Designing a nanobody against ClpS

A protein surface that mixes acidic, polar and hydrophobic groups poses an awkward problem: a binder has to cover the greasy parts while compensating every polar group it strips of water. The surface here belonged to ClpS, the bacterial adaptor of the ATP-dependent Clp protease.

Target sequence: MSTQTQEVLELEVVETLEKNIVVFNDEVNTFDHVIDTFVSILKHSEHQAEQCAWIIHTKGKCKVKNGTYEDLEPLCTAILDSGINAEIQ

Starting nanobody: QVQLVESGGSLVQPGGSLRLSCAASGRTLSDYIVGWFRQAPGKEREFVAAILVRLGFTNYADSAKGRFTLSRDNTKNTVYLQMNSLKPDDTAVYYCAAYVPSGYIDKAESYDYWGQGTQVTVSS

The predicted pose of the binder on its target:
């Protein structure tokens, strides 16, 4: 019982620490708006933001930031408030 | 305000190669995605490939991967589609198109400017 409980807690901690903001493509937002949002909110370099915007545009989605839920939640909310479709996965 | 003219379409045998050109006037292509679409008789226009001219990032439809290659020559304001290992199924009118990035790269509706097309025929 206690050994199984300890293993479950360890797995839960690892999953909590490795969350990602995923941004999805849409037909409304311009490339420049997406890039500027990633630079300002996520602190991407311009090259990093351009690469992410390309991946979103061509593949439909991109993981743009990793971290804990607590760190990501305010960033994801800011991206959503900018009109860009995003979630934490 | 961008005018696009395709060239290079012709009749080739299966297994042959062609290079299509998309030359632009009016404005430089540097801020644009340039895409190639094709349309066979009785079929809908189909995405082939696209390039973000400023950064050189490319995207290819599955039917084009490994056989077609995009390139650009900024001094001539031109994008090229090199087509190798051509098959009869590649027979179509090929269009180049351009837009400032927004919307979807593989949807014709995203593209603001269109050329008039160049015919590619692959037959023995």
């Amino acid at each position: 019982m206690s050994t199984q409980t300890q293993e479950v807690l360890e797995l839960e901690v690892v999953e909590t620490l490795e969350k990602n903001i995923v941004v999805f493509n849409d037909e409304v937002n311009t490339f420049d708006h997406v890039i500027d949002t990633f630079v300002s909110i996520l602190k991407h370099s311009e090259h990093q933001a351009e690469q992410c915007a390309w991946i979103i545009h061509t593949k439909g989605k991109c993981k743009v930031k990793n971290g804990t839920y607590e760190d990501l939640e305010p960033l994801c909310t800011a991206i959503l408030d900018s009109g860009i479709n995003a979630e934490i996965q | 305000q961008v005018q696009l003219v395709e060239s290079g379409g012709s009749l080739v045998q299966p297994g042959g190669s062609l290079r299509l050109s998309c030359a632009a006037s009016g404005r430089t292509l540097s801020d644009y995605i340039v895409g190639w679409f094709r349309q066979a008789p009785g079929k809908e226009r189909e995405f082939v490939a696209a390039i973000l001219v400023r950064l050189g990032f490319t995207n290819y439809a599955d039917s084009a991967k490994g056989r077609f290659t995009l390139s650009r020559d900024n001094t001539k304001n031109t994008v090229y589609l090199q087509m190798n290992s051509l098959k009869p199924d590649d027979t179509a009118v090929y269009y180049c198109a351009a837009y400032v990035p927004s919307g979807y790269i593989d949807k014709a509706e995203s593209y603001d400017y269109w050329g008039q097309g160049t015919q590619v025929t692959v037959s023995s």

All structures and outcomes below were computed, and none was measured at the bench. Numbering is sequential along each chain and follows no antibody scheme. The starting nanobody could not be placed reliably on ClpS. Each step changed the best binder so far, the incumbent, and was judged against it.

1. Changing tyrosine 104 to glutamine in CDR3 was a probable wash for predicted binding. The smaller amide side chain found no consistent partner on the target, and the starting design remained the incumbent.

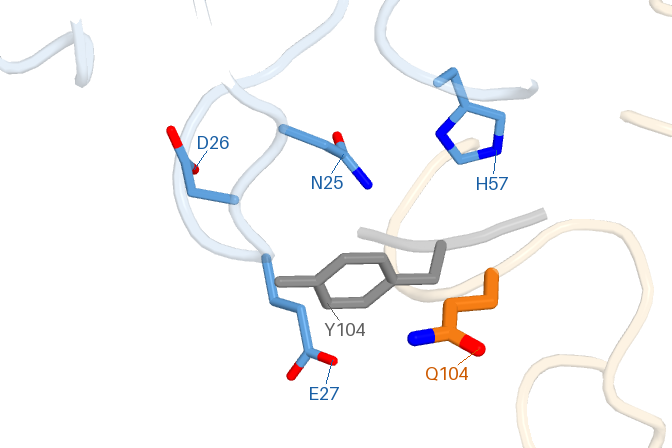
Tyrosine 104 (gray) to glutamine (orange), with target Asn25, Asp26, Glu27 and His57 in blue. Here and below, any dashes link polar atoms that lie close in one sampled model; the text follows the consensus of the predictions, so the two can differ.

2. The variant taking glycine 103 to leucine, also in CDR3, was predicted to preserve affinity. A hydrophobic side chain at this flexible position still left the pose unresolved, and the change was not kept.

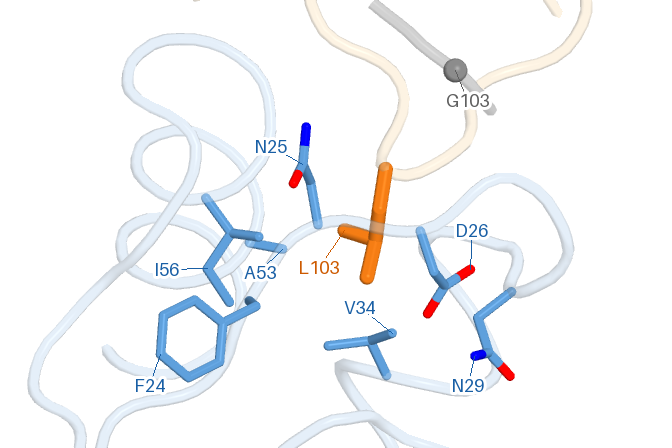
Glycine 103 to leucine, with the binders superposed, beside target Asn25, Asn29, Val34 and Ile56.

3. For arginine 54 to histidine in CDR2, with tyrosine 99 to asparagine and isoleucine 105 to glutamine in CDR3, the computed binding outcome was a loss. Neither design had a dependable pose, so there were no contacts to explain it.

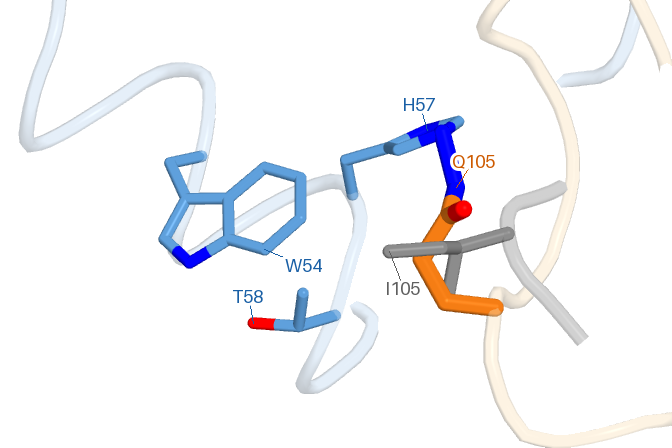
Isoleucine 105 to glutamine, with target Trp54, His57 and Thr58.

4. Tyrosine 99 to phenylalanine, glycine 103 to alanine and tyrosine 104 to tryptophan were evaluated together, and the prediction was unfavorable. This more hydrophobic CDR3 found no definite seat either, leaving the cause unclear.

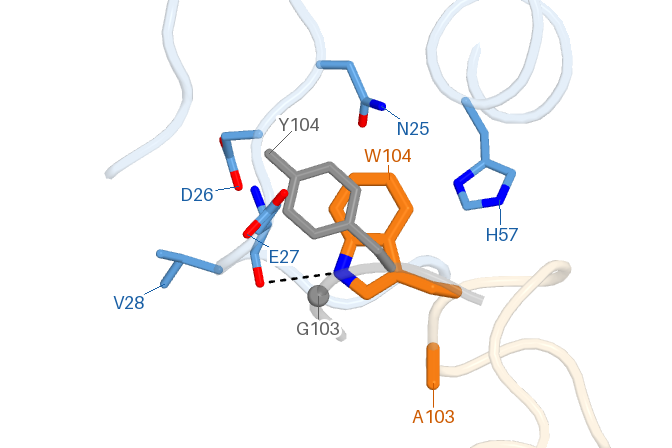
Tyrosine 104 to tryptophan and glycine 103 to alanine, with target Asn25, Asp26, Glu27 and His57.

5. Glycine 103 to leucine, tyrosine 104 to glutamine and aspartate 106 to leucine gave a probable improvement in modelled binding. A defined pose emerged. Binder Leu103 nestled among target Asn25, Asn29, Val34 and Ile56, and its main chain hydrogen-bonded to that of Asn29. Binder Gln104 paired backbones with target Asp26, lay against Glu27 and made a backbone hydrogen bond to His57, on which binder Leu106 also rested. The first two changes had done little singly, so either the combination or Leu106 presumably mattered. All three were carried forward.

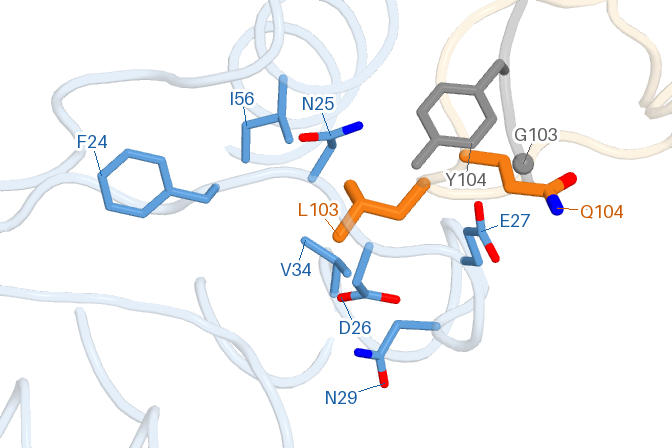
Glycine 103 to leucine and tyrosine 104 to glutamine, with the binders superposed, beside target Asp26, Glu27, Asn29, Val34 and Ile56.

6. The variant with leucine 103 to glycine, isoleucine 105 to threonine and leucine 106 to aspartate was predicted to lower affinity. It gave up the Leu103 side chain, Ile105 against target Asn25 and Leu106 against target His57, and the pose became uncertain. Lost hydrophobic packing was a plausible cause, though no single change could be blamed.

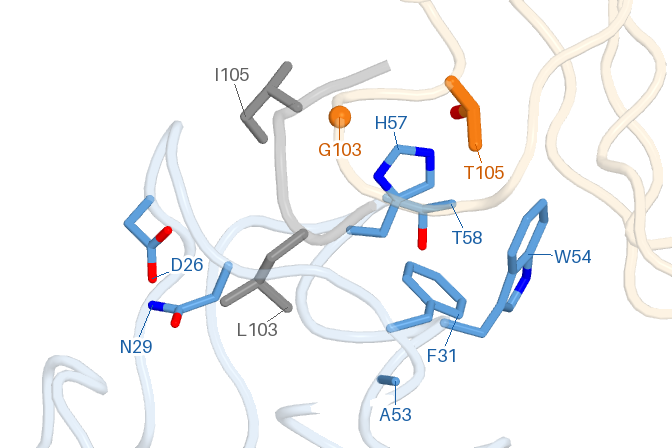
Leucine 103 to glycine and isoleucine 105 to threonine, with the binders superposed, beside target Asn29, Phe31, Trp54 and His57.

7. For isoleucine 105 to tyrosine alone, the expected result was a loss of binding. The isoleucine had leaned on target Asn25, whereas the variant could not be placed with confidence. Perhaps the rigid ring was too bulky there.

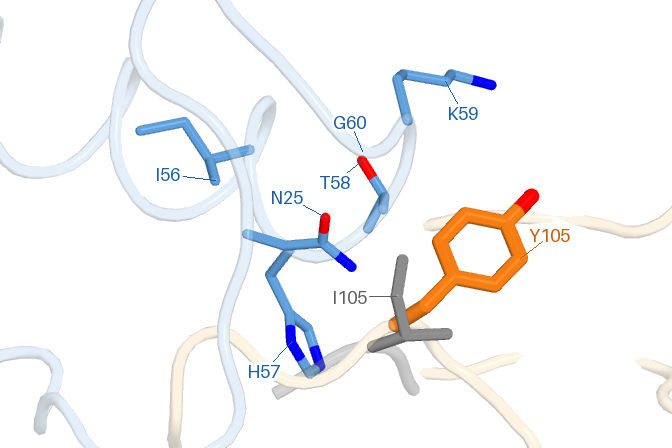
Isoleucine 105 to tyrosine, with target Asn25, Ile56, His57 and Thr58.

8. Isoleucine 33 to histidine in CDR1, with leucine 55 to lysine and asparagine 59 to tyrosine in CDR2, drew an unfavorable prediction. Binder Ile33 had touched target Trp54, Leu55 had lain along target Glu50, and Asn59 had met target Trp54 and Thr58. No clear pose survived, possibly because the fit around the target's indole ring was disturbed.

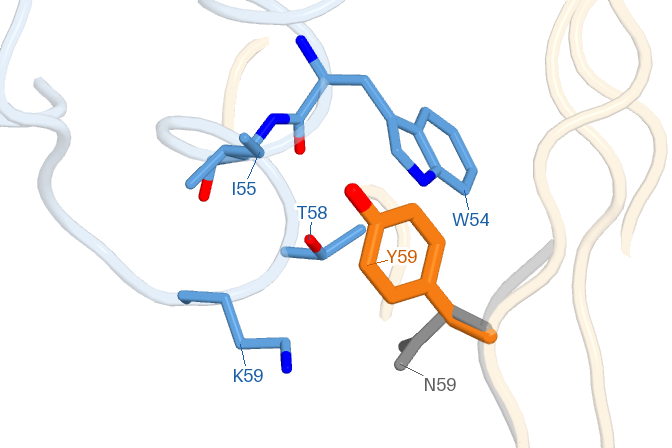
Asparagine 59 to tyrosine, with the binders superposed, beside target Trp54, Ile55, Thr58 and Lys59.

9. Arginine 54 to methionine, asparagine 59 to tryptophan and isoleucine 105 to threonine amounted to a severe predicted impairment. Methionine could not replace the salt bridge from binder Arg54 to target Glu50, tryptophan added bulk beside target Trp54 and Thr58, and threonine offered target Asn25 less surface. Any of these might have cost the variant its pose.

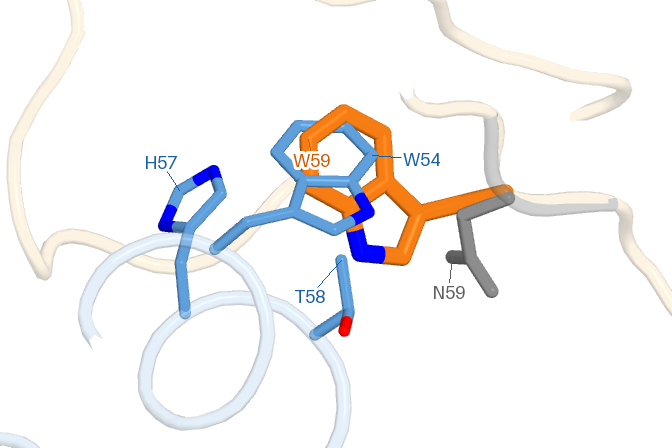
Asparagine 59 to tryptophan, with the binders superposed, beside target Trp54, His57 and Thr58.

10. The variant with arginine 54 to lysine, isoleucine 105 to lysine and leucine 106 to aspartate was predicted to enhance affinity greatly. Binder Lys54 kept the salt bridge to target Glu50, Lys105 only grazed target Asn25 and His57, and Asp106 hydrogen-bonded to that histidine as well as packing against it. Elsewhere, binder Lys107 gained a salt bridge to target Glu27, while binder Tyr99 lost its hydrogen bond and packing with His57. Better polar pairing may have driven the gain, but no change was isolated. This became the incumbent.

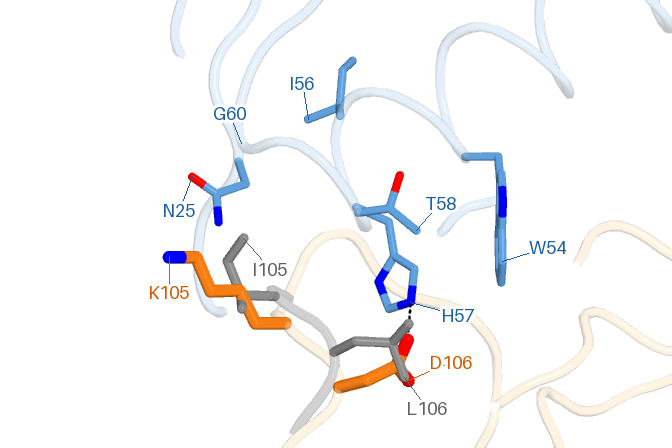
Leucine 106 to aspartate and isoleucine 105 to lysine, with target Asn25, Trp54, His57 and Thr58.

11. For proline 101 to isoleucine in CDR3, the computed binding outcome was a large loss. The proline had sat against target Phe31, with a hydrogen bond between their backbones, and without it the pose was undefined. Its ring restricts the main chain and probably helped hold the loop in shape.

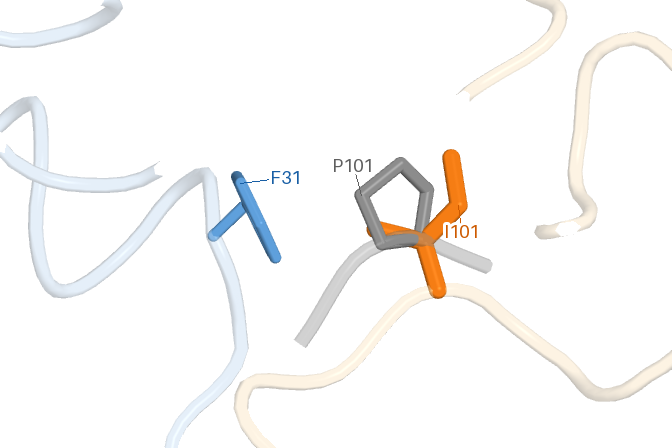
Proline 101 to isoleucine, with target Phe31.

12. Leucine 52 to arginine in CDR2, tyrosine 99 to arginine and leucine 103 to phenylalanine were assessed together, and the prediction was strongly unfavorable. Binder Arg52 stayed on target Trp54 but traded packing with Phe31 for a salt bridge to Glu50. Position 99 still only brushed target His57. Binder Phe103 reached further, to target Thr30, Ala53 and His57, but exchanged backbone pairing with Asn29 for a backbone hydrogen bond to Asn25. Binder Ser102 and Gln104 lost their backbone bonds to target His57 and Asp26, respectively, and binder Ile33 left His57. The larger ring may have wedged CDR3 out of register.

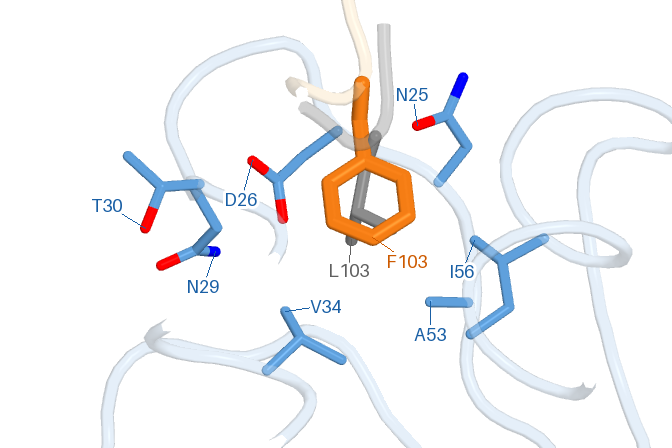
Leucine 103 to phenylalanine, with target Asn25, Asn29, Thr30, Val34, Ala53 and Ile56.

13. Threonine 58 to glutamate in CDR2, leucine 103 to serine and aspartate 106 to tyrosine caused a major impairment in modelled binding. The pose was no longer credible. Binder Thr58 had scarcely reached target Trp54, so the likelier causes were the loss of Leu103's packing and of Asp106's hydrogen bond to target His57, although the new glutamate could have contributed.

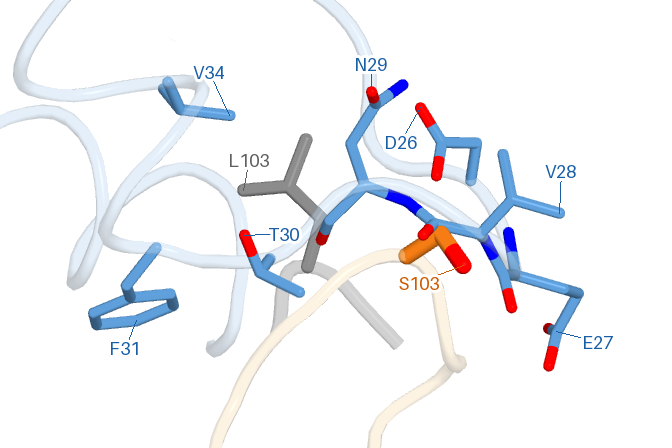
Leucine 103 to serine, with the binders superposed, beside target Asp26, Asn29, Phe31 and Val34.

14. The variant with phenylalanine 57 to leucine in CDR2, plus serine 102 to arginine and lysine 107 to histidine in CDR3, was predicted to lower affinity. Binder Leu57 held target Trp54 but no longer covered Glu50 and Gln51, and binder His107 lacked the salt bridge to target Glu27. Binder Arg102 kept the backbone bond to target His57 and added packing on Thr30, apparently too little to compensate.

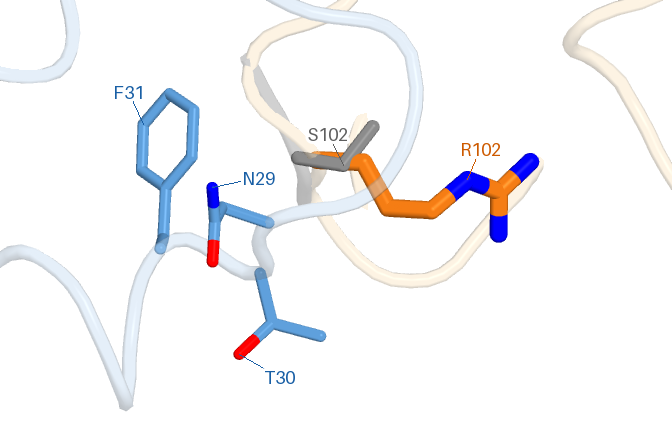
Serine 102 to arginine, with target Asn29, Thr30 and Phe31.

15. For tyrosine 99 to arginine alone, the predicted binding outcome was a gain. Both residues merely skimmed target His57, so direct contact did not explain it. Binder Gln104 acquired a hydrogen bond to target Glu27, hinting at a loop adjustment, and the positive charge may have suited the acidic target. The change was kept, and it suggested that the trouble in step 12 lay at position 52 or 103.

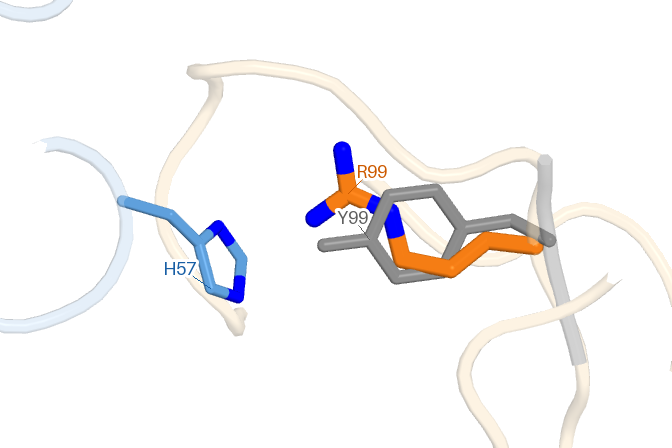
Tyrosine 99 to arginine, with target His57.

16. Phenylalanine 57 to histidine, arginine 99 to histidine and aspartate 106 to leucine drew a strongly unfavorable prediction. The binder's new His57 touched only target Trp54, and position 99 remained peripheral. Binder Leu106 lay against target His57 and Thr58 without the aspartate's hydrogen bond, and binder Thr58 lost a backbone bond to target Trp54. These losses seemed to outweigh new backbone pairing between binder Leu103 and target Asp26, and packing of binder Lys105 on target Asn25.

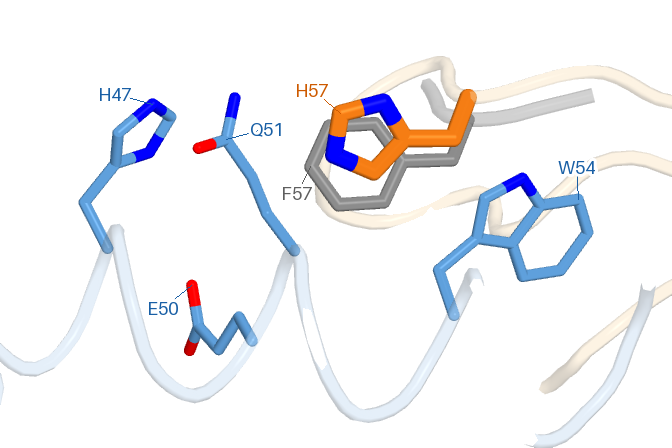
Phenylalanine 57 to histidine, with target His47, Glu50, Gln51 and Trp54.

17. Leucine 55 to glutamine was a probable wash for computed binding. The glutamine still lay along target Glu50 and added a hydrogen bond to it, which perhaps only repaid the cost of shedding water. The incumbent kept its leucine.

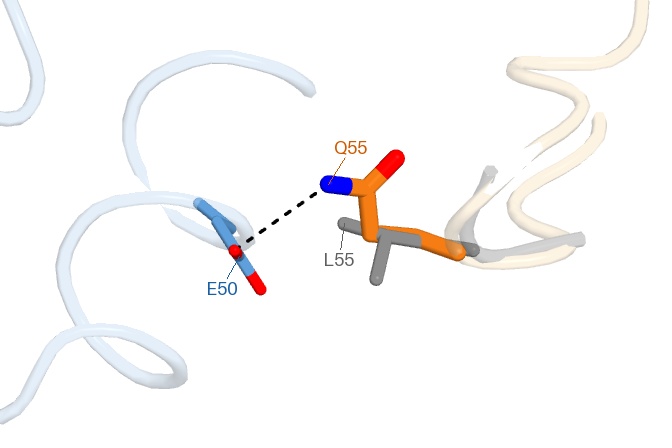
Leucine 55 to glutamine, with target Glu50.

18. The variant with phenylalanine 57 to leucine, serine 102 to aspartate and lysine 107 to proline was predicted to lower affinity sharply. It had no reliable pose. The changes removed the ring spanning target Glu50, Gln51 and Trp54, put a negative charge where Ser102 had bonded to target His57, and replaced the partner of target Glu27 with a rigid residue. Their effects could not be separated.

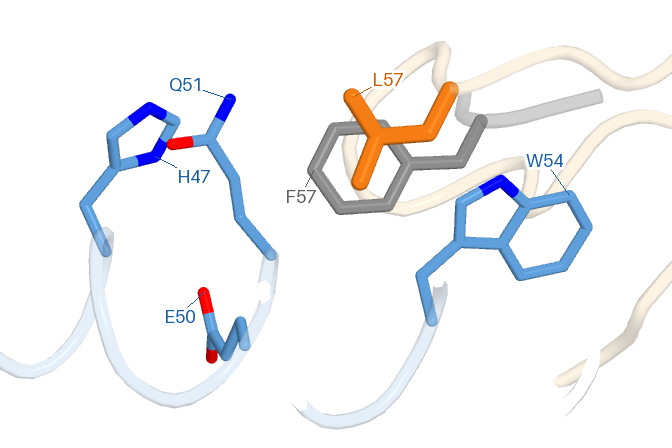
Phenylalanine 57 to leucine, with target His47, Glu50, Gln51 and Trp54.

The best design was that of step 15, which had a confidently modelled interface and was predicted to bind far better than the start. It carried arginine 54 to lysine, tyrosine 99 to arginine, glycine 103 to leucine, tyrosine 104 to glutamine and isoleucine 105 to lysine.

Final nanobody: QVQLVESGGSLVQPGGSLRLSCAASGRTLSDYIVGWFRQAPGKEREFVAAILVKLGFTNYADSAKGRFTLSRDNTKNTVYLQMNSLKPDDTAVYYCAARVPSLQKDKAESYDYWGQGTQVTVSS

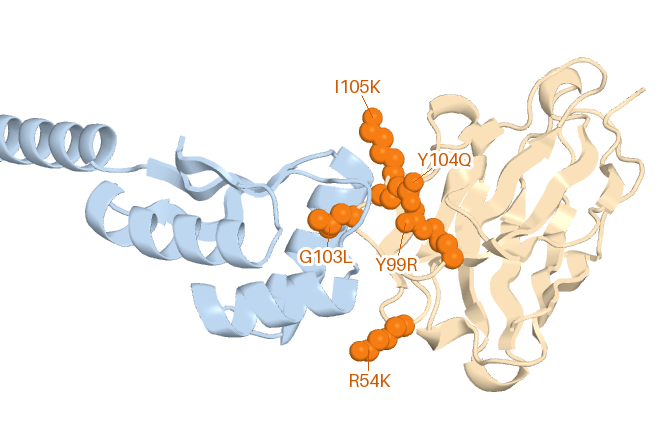
The final complex, with ClpS pale blue, the nanobody pale orange and the side chains that differ from the start as orange spheres.

The predictions favored a CDR3 whose backbone paired with the target's: Pro101 with target Phe31, Leu103 with target Asn29 and Gln104 with target Asp26. Leucine suited the site beside target Phe31, Val34 and Ile56, though it was not sufficient alone. Hydrophobic binder residues Ile33, Leu52 and Phe57 covered target Trp54. Around them, the preferred design matched Lys54 to target Glu50, Lys107 and Gln104 to target Glu27, and Asp106 to target His57. Arginine was favored over tyrosine at binder position 99, and position 55 accepted leucine or glutamine.

The clearest things to avoid in the binder were isoleucine in place of Pro101 and tyrosine at 105. On the weaker evidence of combined changes, the predictions also disfavored shrinking or enlarging Leu103, replacing Phe57, putting large aromatics at 59, and removing the positive charge at 54 or 107. Added contacts did not generally pay when existing hydrogen bonds or salt bridges were lost along the way, step 10 being the exception in which new polar partners took their place.